The target is the death-on-curing family toxin of a type II toxin-antitoxin system from Plesiomonas shigelloides.

Target sequence: MIYLEKDEIVKVNNQVTGHAVIINAGALDNAVEGPQRTFSGHEIYPTLPGKVYALALPIAQNHPFADGNKRTATISVNQFLQLNGHFVSQDDQAILIDNINNLADENPIEEDDFIEAVGDIIQPNGV

Starting minibinder: MRRVTIYERIDKEDGKVIYLNIAPFRIGDKFFVMILAFSGDELKNAILSFDVGEDLSEIERKLRKVLKEVGKLSDEEARKIVRKVIEALEDLL

All structures and binding effects described here come from computation rather than measurement.

## Candidate 1: Y7N+M34F

The binder's Tyr7, on strand 1, lies against target Lys11 and hydrogen-bonds to Gln79, while its Met34, on strand 3, rests on target Gln82. With Y7N+M34F, predicted engagement falls far below that of the starting design, our first baseline. No reliable pose emerges, and the two edits cannot be separated.

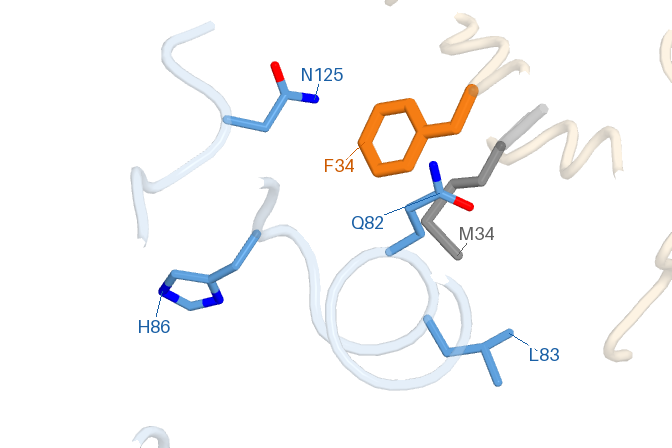
M34F near target Gln82, Leu83, His86 and Asn125, with the old side chain gray, the new one orange and target residues blue. These views use one predicted model apiece and draw its polar contacts as dashes; the description keeps to bonds found in a majority of the models.

## Candidate 2: Y7V+K44S

Binder Tyr7 is replaced again, along with Lys44 on strand 4, which only grazes target Gln90. The predicted result is a large loss of binding relative to the baseline. The complex cannot be placed with confidence. Both candidates so far remove the ring at position 7, suggesting that a small side chain covers the target helix poorly, though neither isolates that change.

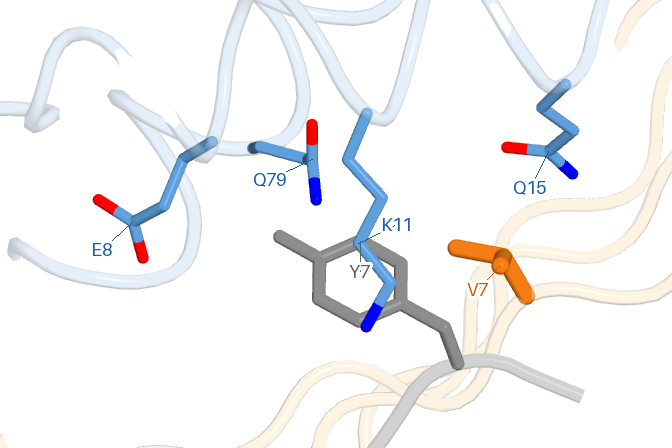
Y7V beside target Glu8, Lys11, Gln15 and Gln79.

## Candidate 3: L43P

Binder Leu43, on strand 4, touches target Asn78 and makes a backbone hydrogen bond to Gln90. The computed outcome of L43P is essentially no change, so leucine stays. Proline, which has no amide hydrogen, loses that bond but meets target Ile75, Asn78 and Gln93, and binder Asn45 gains a hydrogen bond to target Gln82. These changes may cancel.

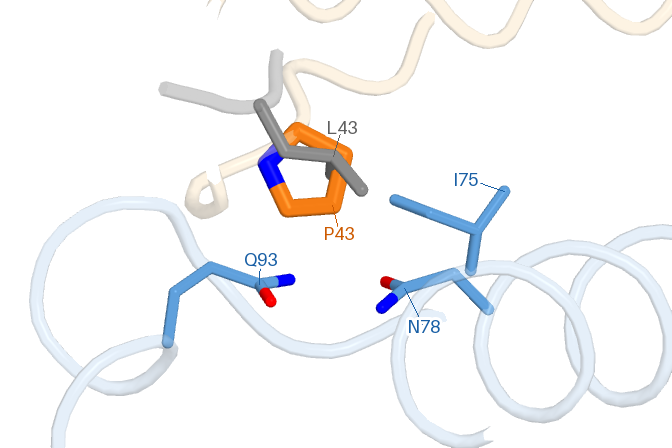
L43P with target Ile75, Asn78 and Gln93.

## Candidate 4: Y19N

On strand 2, binder Tyr19 leans on target Gln15 and hydrogen-bonds to its backbone. Y19N produces tighter predicted binding and joins the baseline. Asparagine makes the same contacts, so the large ring seems dispensable, but the contacts do not explain the gain.

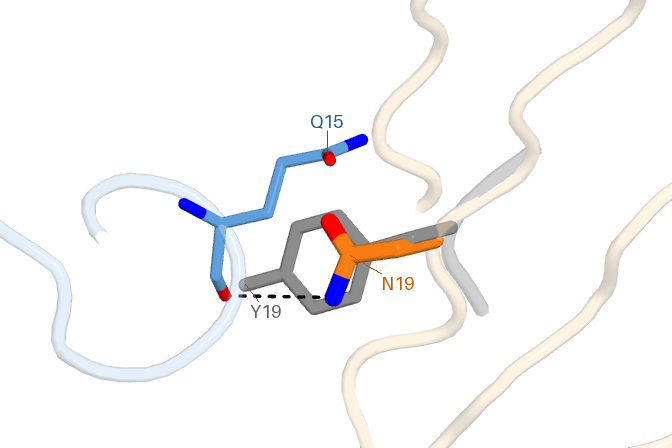
Y19N next to target Gln15.

## Candidate 5: Y7F+K44R

This pair removes the hydroxyl from binder Tyr7, the partner of target Gln79, and swaps the binder's Lys44 near target Gln90 for arginine. There is reason to expect weaker binding, and the pair is dropped. The new phenylalanine lies against target Glu8, Lys11 and Gln15, while the arginine remains peripheral. The lost hydrogen bond may cost something in this setting, but K44R could also contribute.

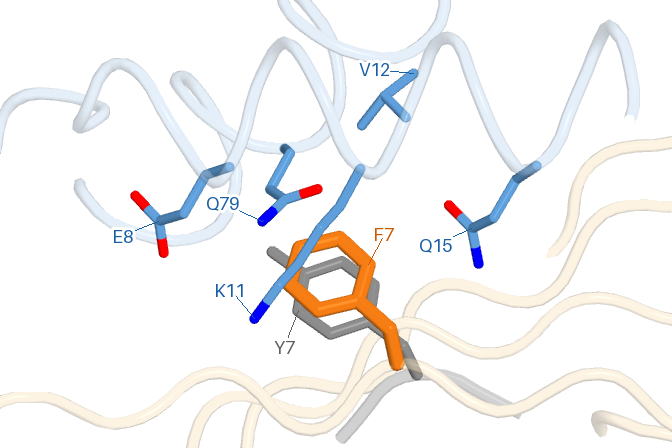
Y7F among target Glu8, Lys11, Val12, Gln15 and Gln79.

## Candidate 6: Y7F+M34L+F38Y

Y7F now accompanies two edits on the binder's strand 3, at Met34, which touches target Gln82, and Phe38, which sits against target Gln15 and Ile75. Predicted affinity declines sharply, leaving the baseline in place. Each edit is conservative, but the combination gives no dependable pose from which to read a cause.

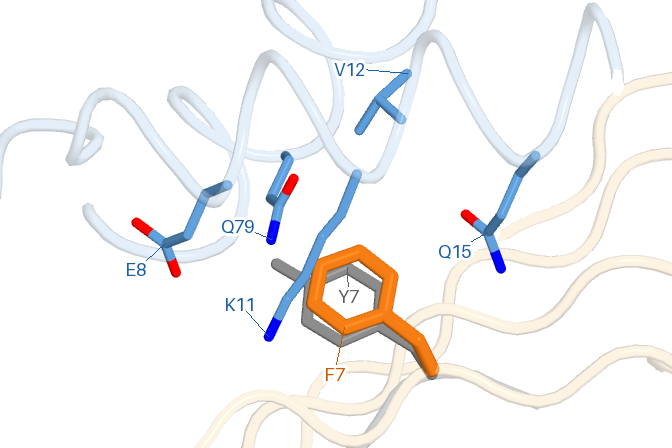
Y7F with target Glu8, Lys11, Val12, Gln15 and Gln79.

## Candidate 7: F38V

Here binder Phe38 alone changes, trading the ring that meets target Gln15 and Ile75 for a short, branched side chain. Modelled engagement is greatly reduced, and the edit is discarded. The pose is uncertain, but valine is plausibly too short to span those residues, which lie on separate target helices.

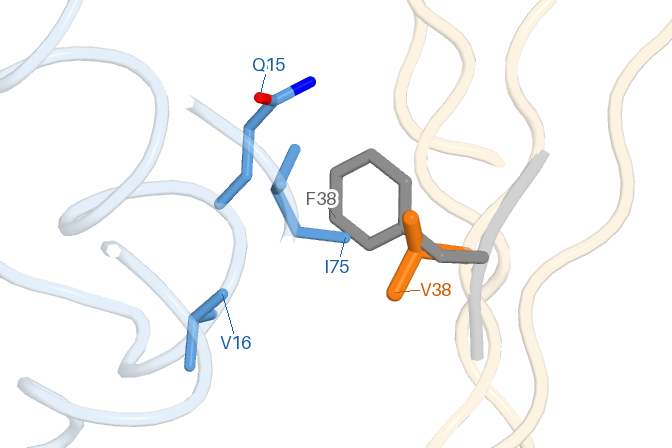
F38V laid onto the earlier design's pose, near target Gln15, Val16 and Ile75.

## Candidate 8: Y7F+F38Y

Binder Tyr7, beside target Lys11 and Gln79, loses a hydroxyl, and binder Phe38, beside target Gln15 and Ile75, gains one. The computed result is a large loss, so the baseline stands.

The new tyrosine hydrogen-bonds to target Gln15 and still touches Ile75, while the phenylalanine covers target Glu8, Lys11, Val12 and Gln15. The binder loses hydrogen bonds from position 7 to target Gln79 and from Asn45 to the target's Val88 backbone, but gains one from Thr5 to target Glu8. This exchange does not readily explain so large a drop.

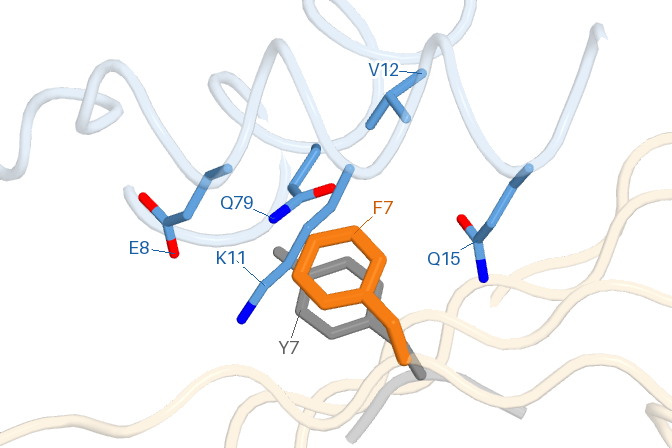
Y7F alongside target Glu8, Lys11, Val12, Gln15 and Gln79.

## Candidate 9: E8Q+L36F+K44Q

Binder Leu36, on strand 3, nestles against target Asn78, Gln79 and Gln82. The binder's Glu8 has no steady partner, and its Lys44 brushes target Gln90. The predicted outcome of editing all three is a large loss, and none is kept. Phenylalanine retains only target Asn78, while the glutamines at 8 and 44 graze target Gln15 and rest on Gln90, respectively. The ring may fit this helix face less well than leucine, though it is not tested alone.

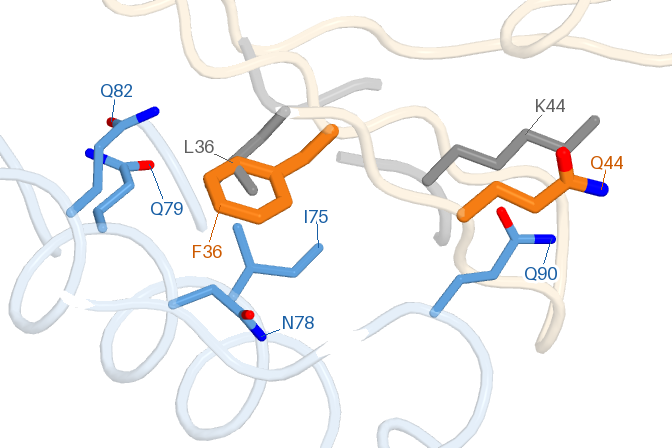
L36F+K44Q with target Ile75, Asn78, Gln79, Gln82 and Gln90.

## Candidate 10: Y7F+F38Y+L43I

The two aromatic edits return with a change at binder Leu43, which in the baseline touches target Asn78 and Gln93 and bonds through its backbone to Gln90. Together they produce tighter predicted binding, and all three enter the baseline.

Isoleucine keeps those contacts and adds target Ile75. Binder Tyr38 hydrogen-bonds to target Gln15 and lies against it, Val16 and Ile75, while binder Phe7 meets target Glu8 and Lys11. Only L43I separates this from candidate 8, so it makes the difference in this background, perhaps by completing a hydrophobic cluster around target Ile75.

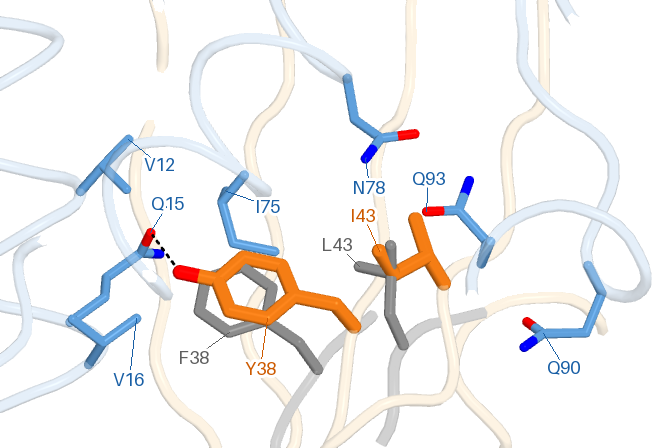
L43I+F38Y near target Gln15, Val16, Ile75, Asn78, Gln90 and Gln93.

## Candidate 11: N21V

Binder Asn21, on strand 2, hydrogen-bonds to both Gln15 and Gln79 of the target. N21V is expected to make binding much weaker, so asparagine stays. Valine still touches target Gln79, but its side chain can form neither bond. Extra packing elsewhere apparently cannot replace a polar bridge between the two helices.

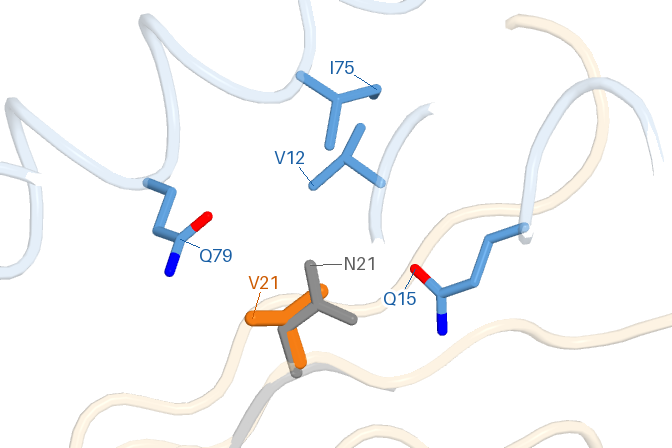
N21V with target Val12, Gln15, Ile75 and Gln79.

## Candidate 12: R3Y

Arg3, in the binder's N-terminal loop, forms a salt bridge with target Glu8, hydrogen-bonds to the target's Tyr3 backbone and touches its Ile2. For R3Y, predicted affinity declines steeply, and the edit is dropped. Tyrosine contacts target Ile2, Glu8 and Leu83 and hydrogen-bonds to that glutamate, but the missing charge pair and backbone bond probably matter more.

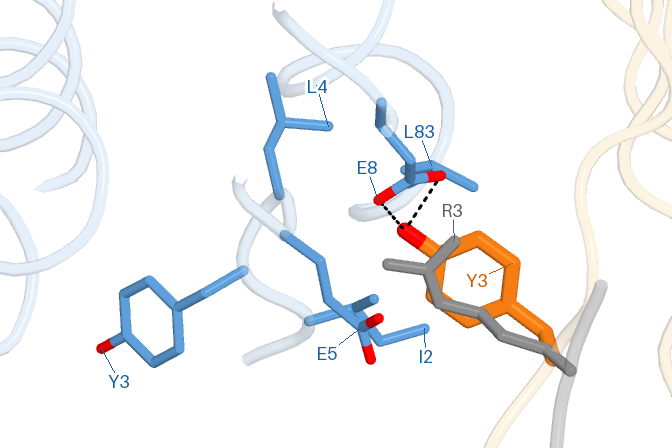
R3Y near target Ile2, Tyr3, Glu8 and Leu83.

## Candidate 13: A46G

Binder Ala46, on strand 4, uses its backbone to hydrogen-bond to target Gln82. With A46G, modelled engagement is comparable to the baseline, which is retained. Glycine keeps the bond, suggesting that the methyl group contributes little.

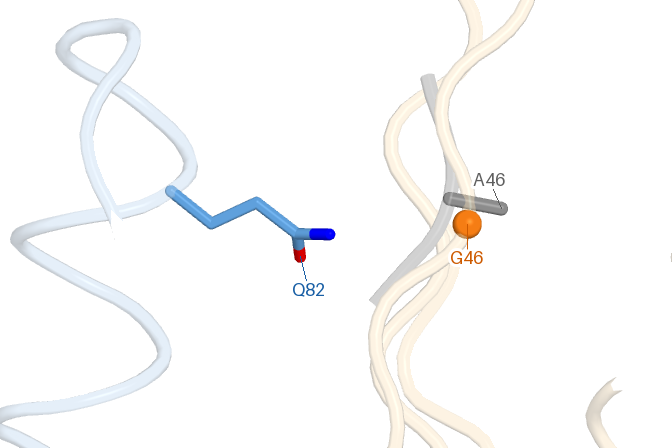
A46G beside target Gln82.

## Candidate 14: A23P+M34L

Binder Ala23, on strand 2, just reaches target Leu83, and binder Met34 rests on target Gln82. The predicted result is a loss, so the pair is set aside. Both new side chains meet target Leu83, but binder Arg3 and Asn21 lose packing against target Ile2 and Gln79, respectively. Proline may disturb the sheet, although the edits are not separated here.

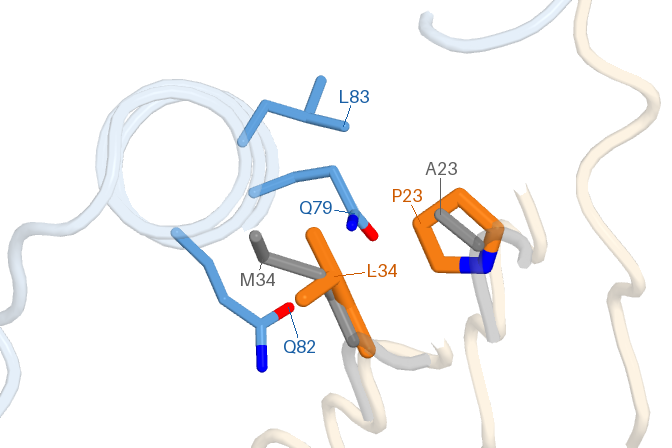
A23P+M34L with target Gln79, Gln82 and Leu83.

## Candidate 15: F7W

This edit enlarges binder Phe7, which lies against target Glu8 and Lys11. The computed outcome is a large loss, and phenylalanine stays. There is no trustworthy pose to inspect, but the indole may be too bulky for the space beside this helix.

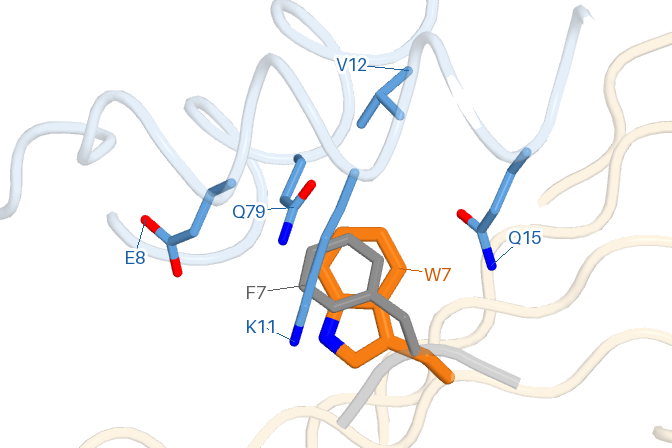
F7W among target Glu8, Lys11, Val12, Gln15 and Gln79.

## Candidate 16: F25L+G40D

Neither Phe25, on the binder's strand 2, nor Gly40, in one of its loops, contacts the target consistently. F25L+G40D produces tighter predicted binding and becomes part of the baseline. The leucine grazes target Ile2 and the aspartate grazes target Arg71. Binder Ser39 gains a backbone hydrogen bond to that arginine, and binder Met34 reaches target Leu83. An acid near the arginine may be electrostatically favorable, but neither edit can be credited alone.

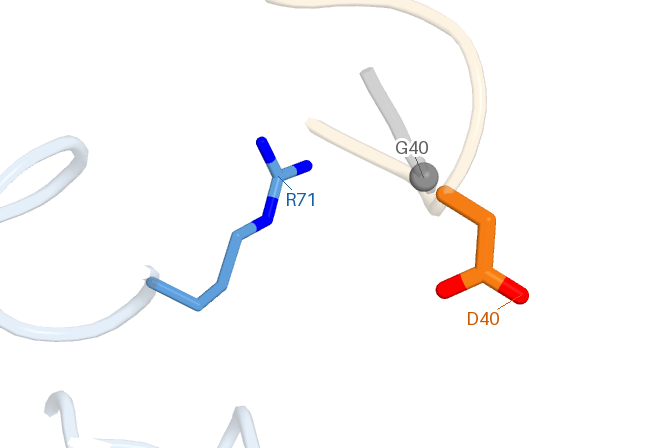
G40D near target Arg71.

## Candidate 17: R3K+I35W+Y38F

Binder Arg3 pairs with target Glu8, binder Ile35 bonds through its backbone to target Gln82, and binder Tyr38 bonds to target Gln15. These edits are expected to weaken binding greatly and are not kept. Lysine preserves the salt bridge but misses the target's Tyr3 backbone, and the other two positions also lose their hydrogen bonds. The damage may be cumulative.

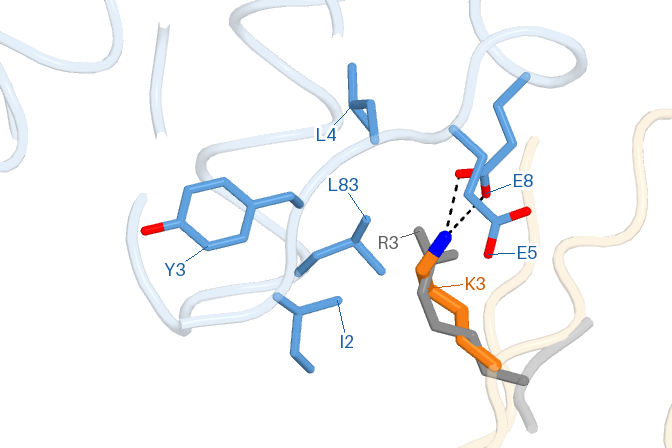
R3K near target Ile2, Tyr3, Glu8 and Leu83.

## Candidate 18: S39N

Binder Ser39, at the end of strand 3, makes a backbone hydrogen bond to target Arg71. For S39N, predicted affinity holds steady, and serine remains. Asparagine only brushes the arginine, so that bond appears to be dispensable.

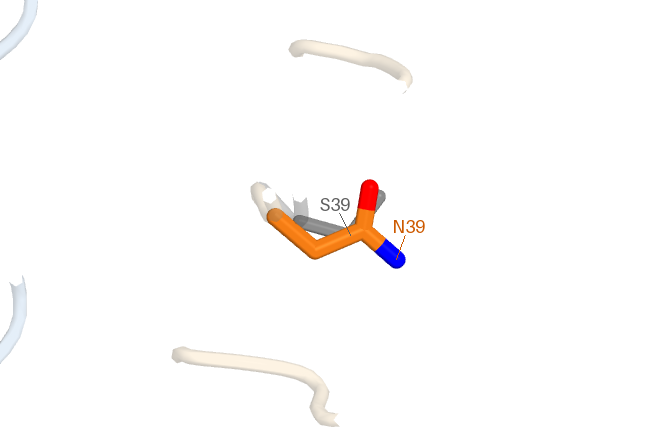
S39N, with no target residue close enough to be drawn.

## Candidate 19: M34L

Binder Met34, now against target Gln82 and Leu83, is edited on its own. Predicted engagement improves over the baseline, and M34L is kept. Leucine holds both contacts, while binder Phe7 reaches target Gln15 and binder Phe32 reaches target Val127. Target Gln82 gains a hydrogen bond from binder Asn45 and loses the one from binder Ala46. The less flexible leucine may seat the sheet better, and its earlier losses probably reflect the accompanying edits or background.

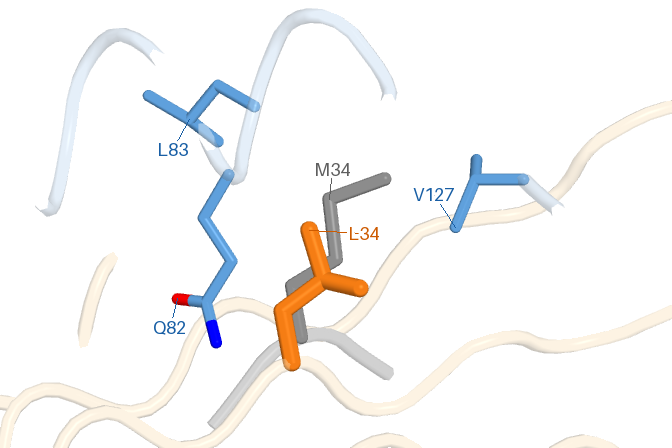
M34L with target Gln82, Leu83 and Val127.

## The resulting design and the target's preferences

Candidate 19 is the best design overall, carrying Y7F+Y19N+F25L+M34L+F38Y+G40D+L43I. It has a confidently modelled interface and is predicted to bind far better than the start.

Final sequence: MRRVTIFERIDKEDGKVINLNIAPLRIGDKFFVLILAYSDDEIKNAILSFDVGEDLSEIERKLRKVLKEVGKLSDEEARKIVRKVIEALEDLL

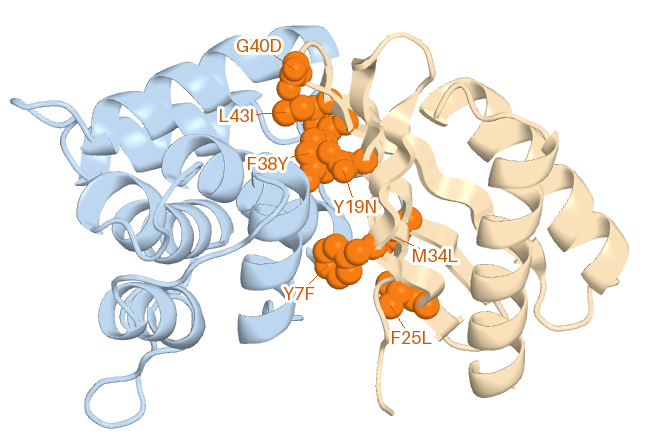
The final complex, with the target pale blue, the binder pale orange and side chains that differ from the start as orange spheres.

The predictions favor a sheet laid across the target's helices and held by specific polar contacts. Binder position 3 suits arginine, which engages both target Glu8 and the target's Tyr3 backbone. Position 21 suits asparagine, bridging target Gln15 and Gln79, and asparagine is also preferred to tyrosine at 19.

Around these, the models favor closely fitted side chains: leucines at binder positions 34 and 36 along the target helix from Asn78 to Leu83, and single aromatic rings at 7 and 38. The binder's Phe7 and Tyr38 are favored together once its Ile43 is present beside target Ile75, so these are best treated as a set. Binder Leu25 and Asp40 are likewise supported only as a pair.

Binder positions 39 and 46 tolerate the substitutions tried. The predictions argue against tryptophan at 7, valine at 21 or 38, and tyrosine at 3. Less certainly, because other edits accompany them, they also disfavor small residues at 7, proline at 23 and phenylalanine at 34 or 36.